User: The target is the PRC barrel domain of ribosome maturation factor RimM from Blochmanniella floridana.

Target sequence: KDEYYWKDIIGCKIMTINGKCLGRVISIIDTKAHDILVVRSEEYGFTKYVDCLIPFILKKIIKDVDLIKNIVVVDWEIYK

Starting antibody Fv, each chain numbered sequentially: VH: QVQLVQSGAEVKKPGASVKVSCKAFGYTFTNYLTHWVRQAPGQGLEWVGWIALEYGIANYAQKFQGRVTMTRDTSISTAYMELSRLRSDDTAVYYCARSSYYRLAADIWGQGTMVTVSS VL: DIQMTQSPSSVSASVGDRVTIACRASESIRNQLNWYQQRPGKAPQLLIYAADYLESGVPSRFSGSGSGTDFTLTINSLQPEDFATYYCQQGPPASITFGGGTKLEIK

Structure prediction before any mutation:
Amino acid sequence: KDEYYWKDIIGCKIMTINGKCLGRVISIIDTKAHDILVVRSEEYGFTKYVDCLIPFILKKIIKDVDLIKNIVVVDWEIYK
Amino acid sequence: QVQLVQSGAEVKKPGASVKVSCKAFGYTFTNYLTHWVRQAPGQGLEWVGWIALEYGIANYAQKFQGRVTMTRDTSISTAYMELSRLRSDDTAVYYCARSSYYRLAADIWGQGTMVTVSS
Amino acid sequence: DIQMTQSPSSVSASVGDRVTIACRASESIRNQLNWYQQRPGKAPQLLIYAADYLESGVPSRFSGSGSGTDFTLTINSLQPEDFATYYCQQGPPASITFGGGTKLEIK
Repeated sequence: KDEYYWKDIIGCKIMTINGKCLGRVISIIDTKAHDILVVRSEEYGFTKYVDCLIPFILKKIIKDVDLIKNIVVVDWEIYK
Repeated sequence: QVQLVQSGAEVKKPGASVKVSCKAFGYTFTNYLTHWVRQAPGQGLEWVGWIALEYGIANYAQKFQGRVTMTRDTSISTAYMELSRLRSDDTAVYYCARSSYYRLAADIWGQGTMVTVSS
Repeated sequence: DIQMTQSPSSVSASVGDRVTIACRASESIRNQLNWYQQRPGKAPQLLIYAADYLESGVPSRFSGSGSGTDFTLTINSLQPEDFATYYCQQGPPASITFGGGTKLEIK
């Protein structure tokens, strides 16, 4: 039973398996197969806010969901 | 050389289906999304949908929901768009285009595939 | 869906002119707006992403600005090869919408 309410995932920090913070979930794209997290980088100042997409695929991409700490751990690489 | 090469022009009757292919060269296919964008003669660009290539996750524009299917074959770095129950107003050039998950901007475009629907 | 309204629908200008093309989104899209150039008979090409980042290989006479709902594409010192149609496009998150296009004609 690996179901999560989207209200609980929005706002979570996204951390890679290597400990890098990718940002926070700001919204979710609902598709027929898998949902897609829209993740906004927390870095700004000289850098523009840039959103990226991370497929919400449990076990393959989403390695851990900790709703107490509001952290989602992902195995994901951002390519240019 | 990074590029997208599409299948050739198609002529179809109303009610038929068409399947357009888009083969990727020069980059790691599964790291990206493929978009499908069409352009009716003399008209602007219209987004049909995208497919996230690693796990085959497709997202379609509402207008095409129920009539379009986007798939891929990762072994040959090829994306597909199939549009069913064709109507004359589906006549358009259909483009595939690549984007990253990061900036959602289509930086590489195929040459386009003309699909003509006529009775 | 977010509606993208471009203006003007066409513009006629001379080589060397400064041309500004506007794009308005029906709701805030922050900086998530891209600009494309489409020359007659060709596929579109990306010019600008994230409102004001110039794509690699695009001449510096092209620039973008804006955020929220109002965006502009500016071409400084218009060249003959800039005869094309220009499209804005918003990309996040669920659906993608193009503006109606602006046809730039060179006198």

Model: However plausible, the structures and binding effects described here are predictions, not measurements.

User: How does heavy S100V stack up against the starting design?

Model: Far behind it in predicted binding. Heavy Ser100, in CDR-H3, only grazes target Tyr79 and Lys80, yet valine leaves no reliable model of the complex. Its branched side chain may not fit.

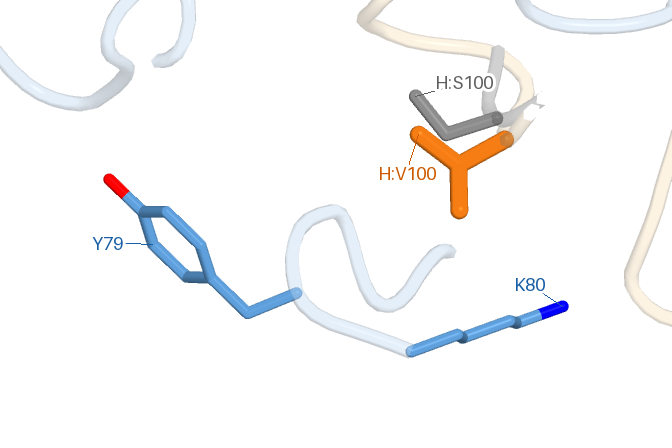
Heavy S100V, with the old side chain gray, the new one orange, and target Tyr79 and Lys80 blue. Each close-up shows one of several predicted models, with close polar atoms joined by dashes; some don't hold up in repeat predictions, and the text doesn't count them.

User: Is light Q32K good or bad news for binding?

Model: Very bad news, the predictions say. Light Gln32, in CDR-L1, hydrogen-bonds to target Asp51. Lysine could in principle pair with that acid, but this variant cannot be placed confidently on the target.

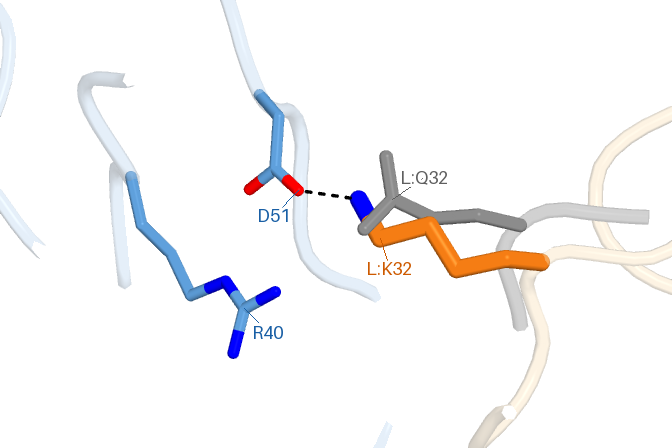
Light Q32K, with target Arg40 and Asp51.

User: Do heavy N31Q, heavy Y32E and light P93N together change the hold on the target?

Model: The modelled hold is about the same, so they are not kept. In CDR-H1, Gln31 adds target Trp76 to its contact with Tyr79, while Glu32 loses tyrosine's hydrogen bond to the target Lys80 backbone. In CDR-L3, Asn93 gives up most of proline's packing against target Ile29 and Val38. Gains and losses may cancel.

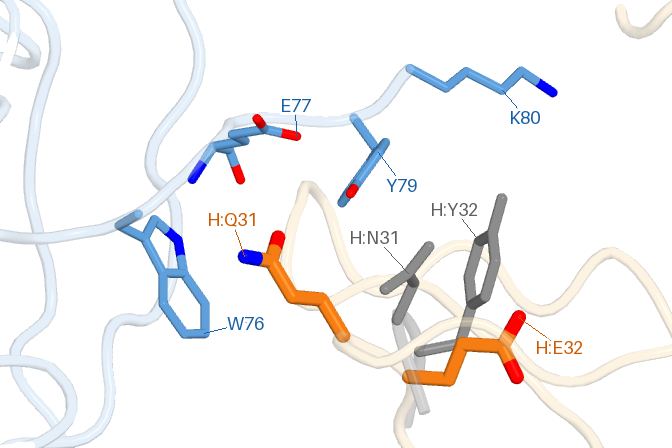
Heavy N31Q and Y32E, with target Trp76, Glu77, Tyr79 and Lys80.

User: Evaluate the effect of heavy Y101D on affinity.

Model: Predicted affinity decreases sharply. Heavy Tyr101, in CDR-H3, forms a backbone hydrogen bond with target Leu53 and rests against target Leu53, Pro55 and Trp76. Aspartate yields no dependable complex, probably because a short, charged group suits this hydrophobic patch poorly.

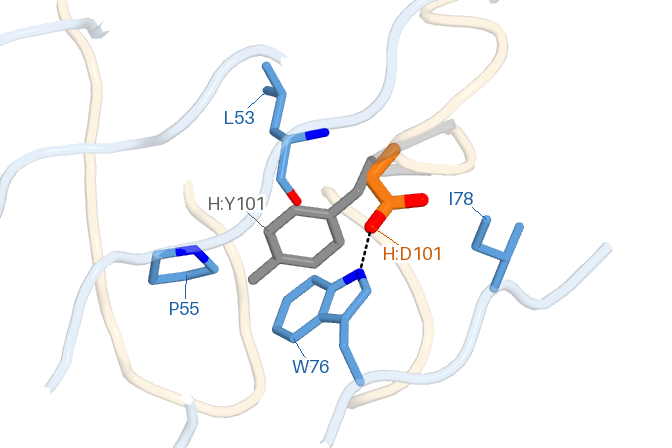
Heavy Y101D, with target Leu53, Pro55, Trp76 and Ile78.

User: Evaluate light R30I: better binder, worse binder, or equivalent?

Model: A better predicted binder, and now the best design so far. Light Arg30, in CDR-L1, forms a salt bridge with target Asp51 but also lies against the positive target Arg40. Isoleucine merely brushes that arginine, so relief from repulsion seems to outweigh the lost bridge.

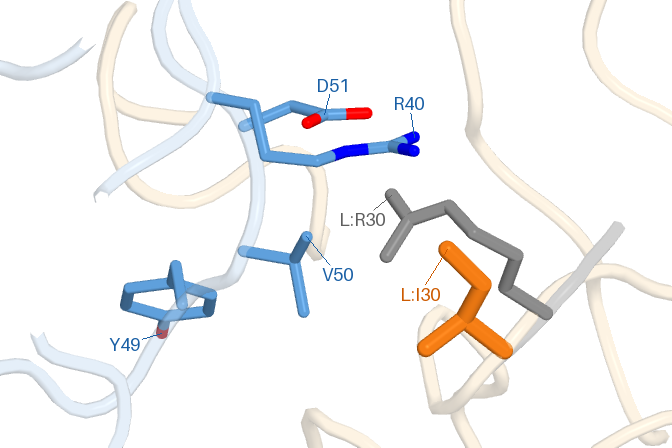
Light R30I, with target Arg40, Tyr49, Val50 and Asp51.

User: How does heavy R103M compare with the best design so far?

Model: Behind it in computed binding. Heavy Arg103, in CDR-H3, has no lasting target contact, whereas methionine meets target Val50 and Asp51 and forms a backbone hydrogen bond with the latter. These added contacts do not explain the decline.

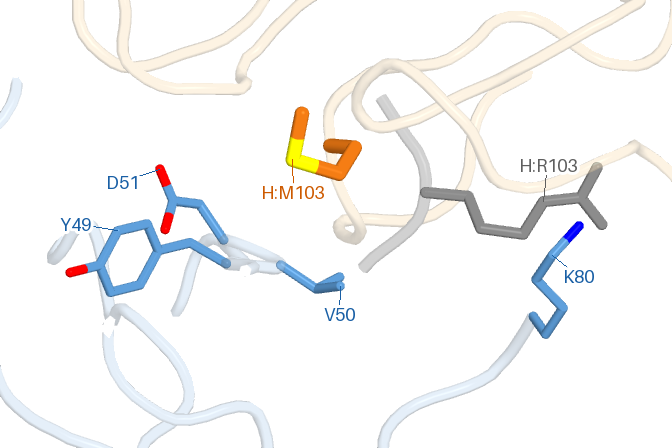
Heavy R103M, with target Tyr49, Val50, Asp51 and Lys80.

User: Is light I30Y with light Q32N good or bad news?

Model: Neither, by prediction, and the pair is set aside. Light Tyr30 gains packing against target Arg40 and Tyr49, while light Asn32 keeps the hydrogen bond to target Asp51 but loses Val50. A shorter amide appears tolerable, at least in this pairing.

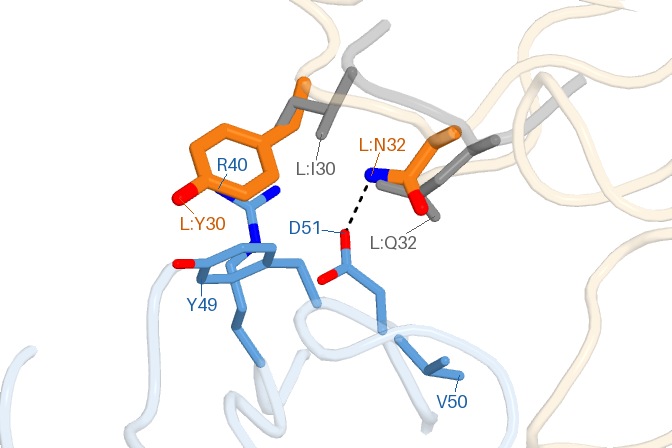
Light I30Y and Q32N, with target Arg40, Tyr49, Val50 and Asp51.

User: Does heavy Y55W alter the hold?

Model: The expected hold is essentially unaffected, so tyrosine stays. In CDR-H2, it lies against target Ile57, Lys60 and Ile61. Tryptophan trades target Lys60 for Pro55 and Trp76, with no evident benefit from the larger ring.

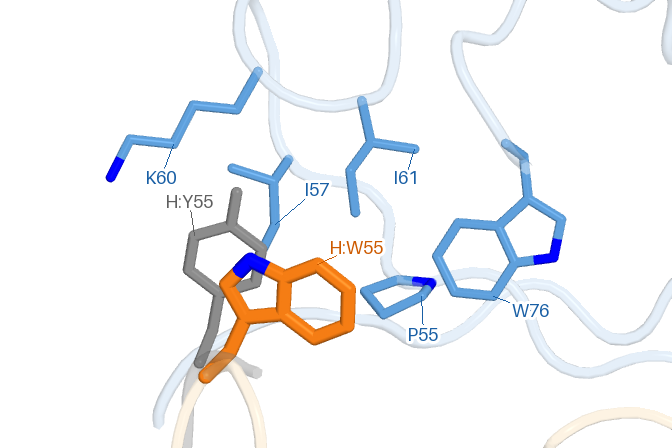
Heavy Y55W, with target Pro55, Ile57, Lys60, Ile61 and Trp76.

User: Evaluate the effect of heavy Y32L, heavy Y55K and light Y53G on affinity.

Model: Computed affinity decreases greatly, and no trustworthy bound structure emerges. Beforehand, heavy Tyr32 skims target Tyr79 and Lys80, heavy Tyr55 covers target Ile57, Lys60 and Ile61, and light Tyr53, in CDR-L2, meets target Lys48. The new lysine may repel target Lys60, but no single replacement can be blamed.

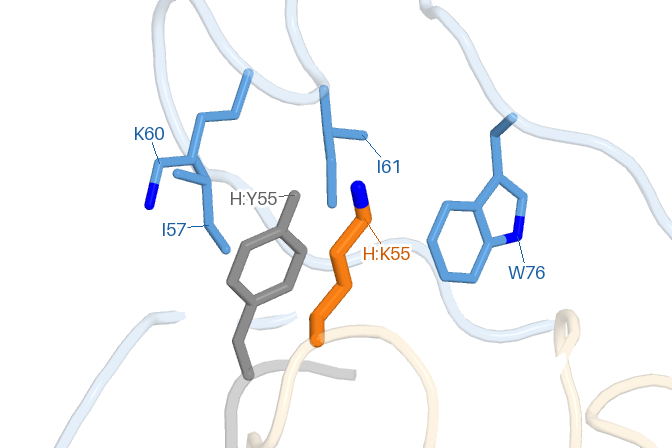
Heavy Y55K, with target Ile57, Lys60, Ile61 and Trp76.

User: Is the heavy L53V variant better, worse, or equivalent?

Model: Better in modelled binding, and it is carried forward. Neither side chain at this CDR-H2 position steadily touches the target. Nearby, heavy Tyr55 gains target Pro55 and Trp76 while heavy Ile57 loses target Pro55, suggesting that the loop settles differently.

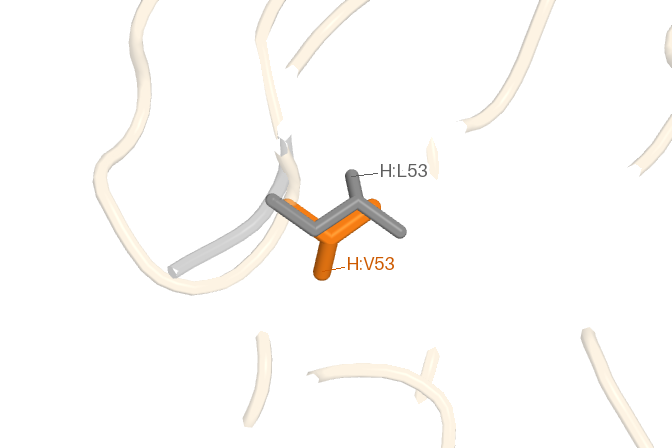
Heavy L53V, with no target residue close enough to draw.

User: How does heavy I57V stack up?

Model: Behind the best design so far in predicted binding. Both residues at this CDR-H2 site contact target Thr31, His34 and Ile36. The partners are unchanged, but valine, one carbon smaller, may fill the space less snugly.

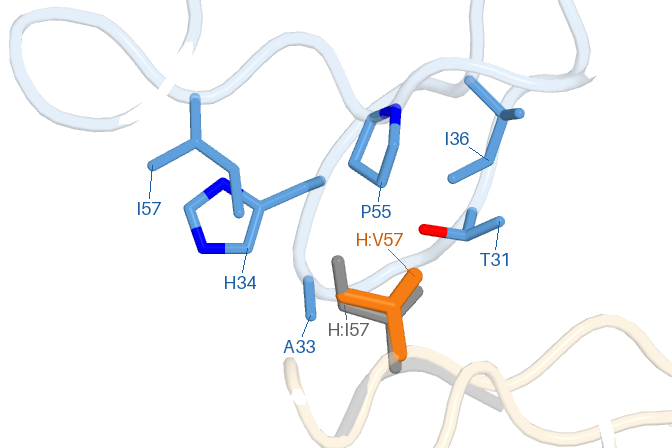
Heavy I57V, with target Thr31, Ala33, His34, Ile36, Pro55 and Ile57.

User: Is heavy G56D with heavy A106F good or bad news?

Model: Good news for predicted binding, and both are kept. Asp56, in CDR-H2, gains a faint touch on target Ala33, while position 106, in CDR-H3, still has no steady contact. Elsewhere, heavy Tyr102 moves from target Val50 to Tyr49, light Ile30 gains target Tyr44 and Val50, and light Asp52 loses its salt bridge to target Lys48. The benefit may be indirect and cannot be assigned to either replacement.

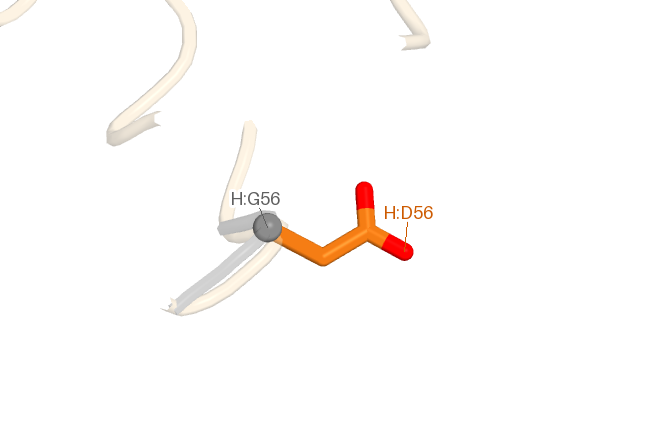
Heavy G56D, with no target residue near enough to show.

User: Does heavy Y101I change the hold?

Model: The predicted hold is greatly reduced, with no convincing bound arrangement. Isoleucine is hydrophobic, but its branched shape probably cannot match tyrosine's flat ring against target Leu53, Pro55 and Trp76.

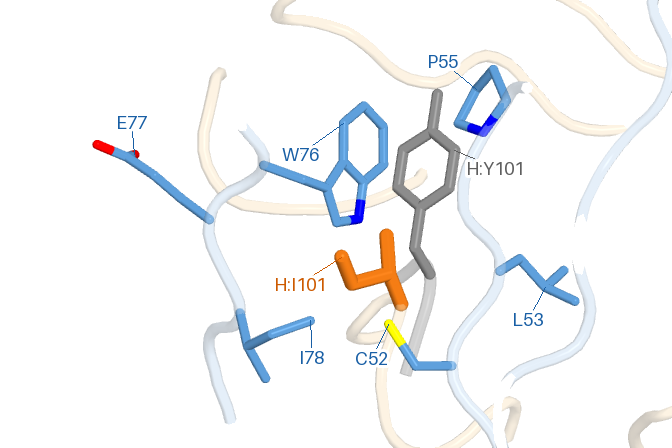
Heavy Y101I, with target Cys52, Leu53, Pro55, Trp76, Glu77 and Ile78.

User: Evaluate the effect of heavy A105P with light Q32K on affinity.

Model: Expected affinity decreases steeply. Heavy position 105, in CDR-H3, has no stable contact either way. Light Lys32 hydrogen-bonds to the target Tyr49 backbone instead of Asp51, while light Ile30 loses target Tyr44 and Val50. Lysine is the likely culprit given its earlier result alone, though proline may contribute.

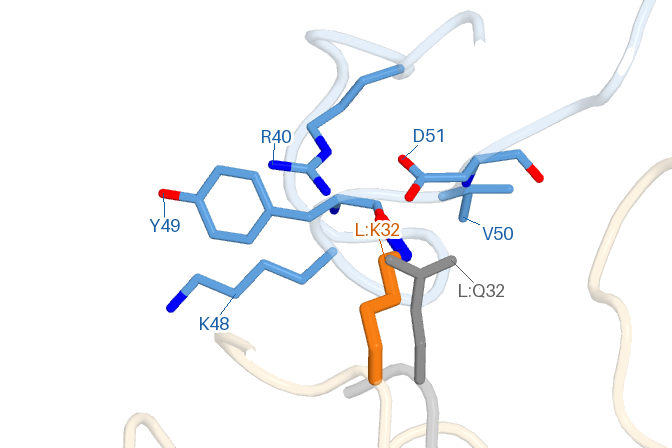
Light Q32K, with target Arg40, Lys48, Tyr49, Val50 and Asp51.

User: Evaluate heavy Y55F with light Y49H and light P92S: better, worse, or equivalent?

Model: A better binder by prediction, so all three are kept. Heavy Phe55 retains all of tyrosine's partners, suggesting the hydroxyl is dispensable. Light His49, in the framework, loses a hydrogen bond and packing with target Lys48, and Ser92, in CDR-L3, loses slight contact with target Val38 and Asp51. The contacts neither explain the gain nor single out a replacement.

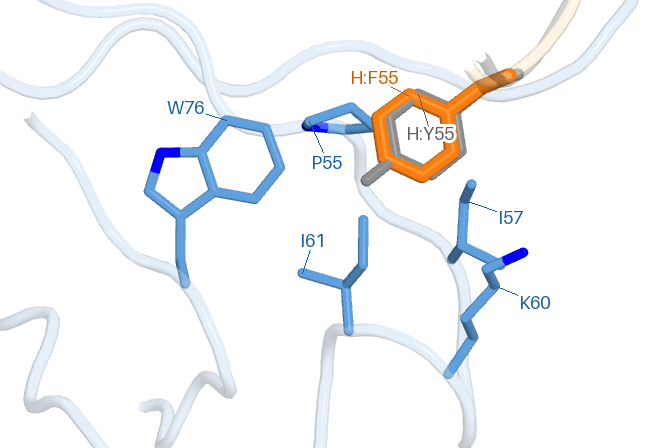
Heavy Y55F, with target Pro55, Ile57, Lys60, Ile61 and Trp76.

User: How does heavy Y101Q fare against the best design so far?

Model: Far behind it in modelled binding. Glutamine preserves the backbone hydrogen bond to target Leu53 and contact with Trp76, but loses packing against target Leu53 and Pro55. Heavy Tyr102 also loses target Tyr49 and Ile78. The backbone bond apparently cannot compensate for the missing ring.

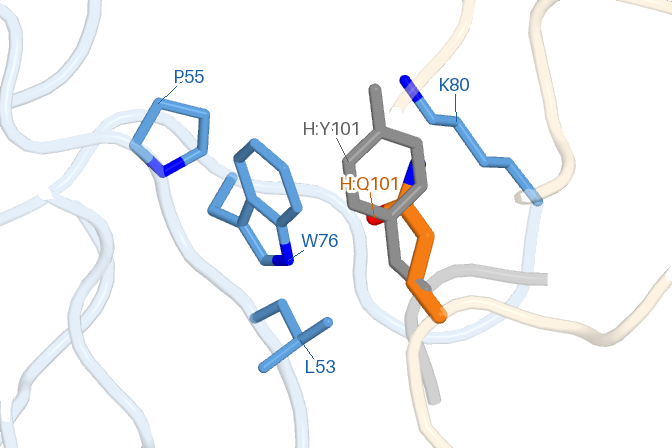
Heavy Y101Q, with target Leu53, Pro55, Trp76 and Lys80.

User: Which design is best overall?

Model: The one carrying heavy L53V, Y55F, G56D and A106F with light R30I, Y49H and P92S. It is predicted to bind far better than the start, with a confidently modelled interface.

Its sequence: VH: QVQLVQSGAEVKKPGASVKVSCKAFGYTFTNYLTHWVRQAPGQGLEWVGWIAVEFDIANYAQKFQGRVTMTRDTSISTAYMELSRLRSDDTAVYYCARSSYYRLAFDIWGQGTMVTVSS VL: DIQMTQSPSSVSASVGDRVTIACRASESIINQLNWYQQRPGKAPQLLIHAADYLESGVPSRFSGSGSGTDFTLTINSLQPEDFATYYCQQGSPASITFGGGTKLEIK

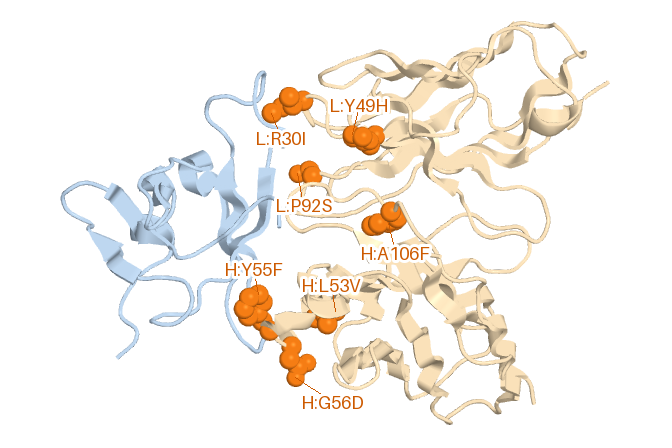
The final complex, with the target pale blue, the binder pale orange, and side chains that differ from the start as orange spheres.

User: What does this target want from a binder?

Model: The predictions favor tyrosine at heavy 101, covering target Leu53, Pro55 and Trp76, an aromatic ring at heavy 55 against target Ile57 and Ile61, and isoleucine over valine at heavy 57. Heavy Trp50, Tyr102 and Leu104 add packing, though no variant tests them. On the light chain, they favor an uncharged residue at 30 beside target Arg40 and an amide at 32 bonding to target Asp51. Away from direct contact, they prefer valine to leucine at heavy 53.

They argue against positive charge at light 30 or 32, aspartate, isoleucine or glutamine at heavy 101, valine at heavy 100, and methionine at heavy 103 despite its extra contacts.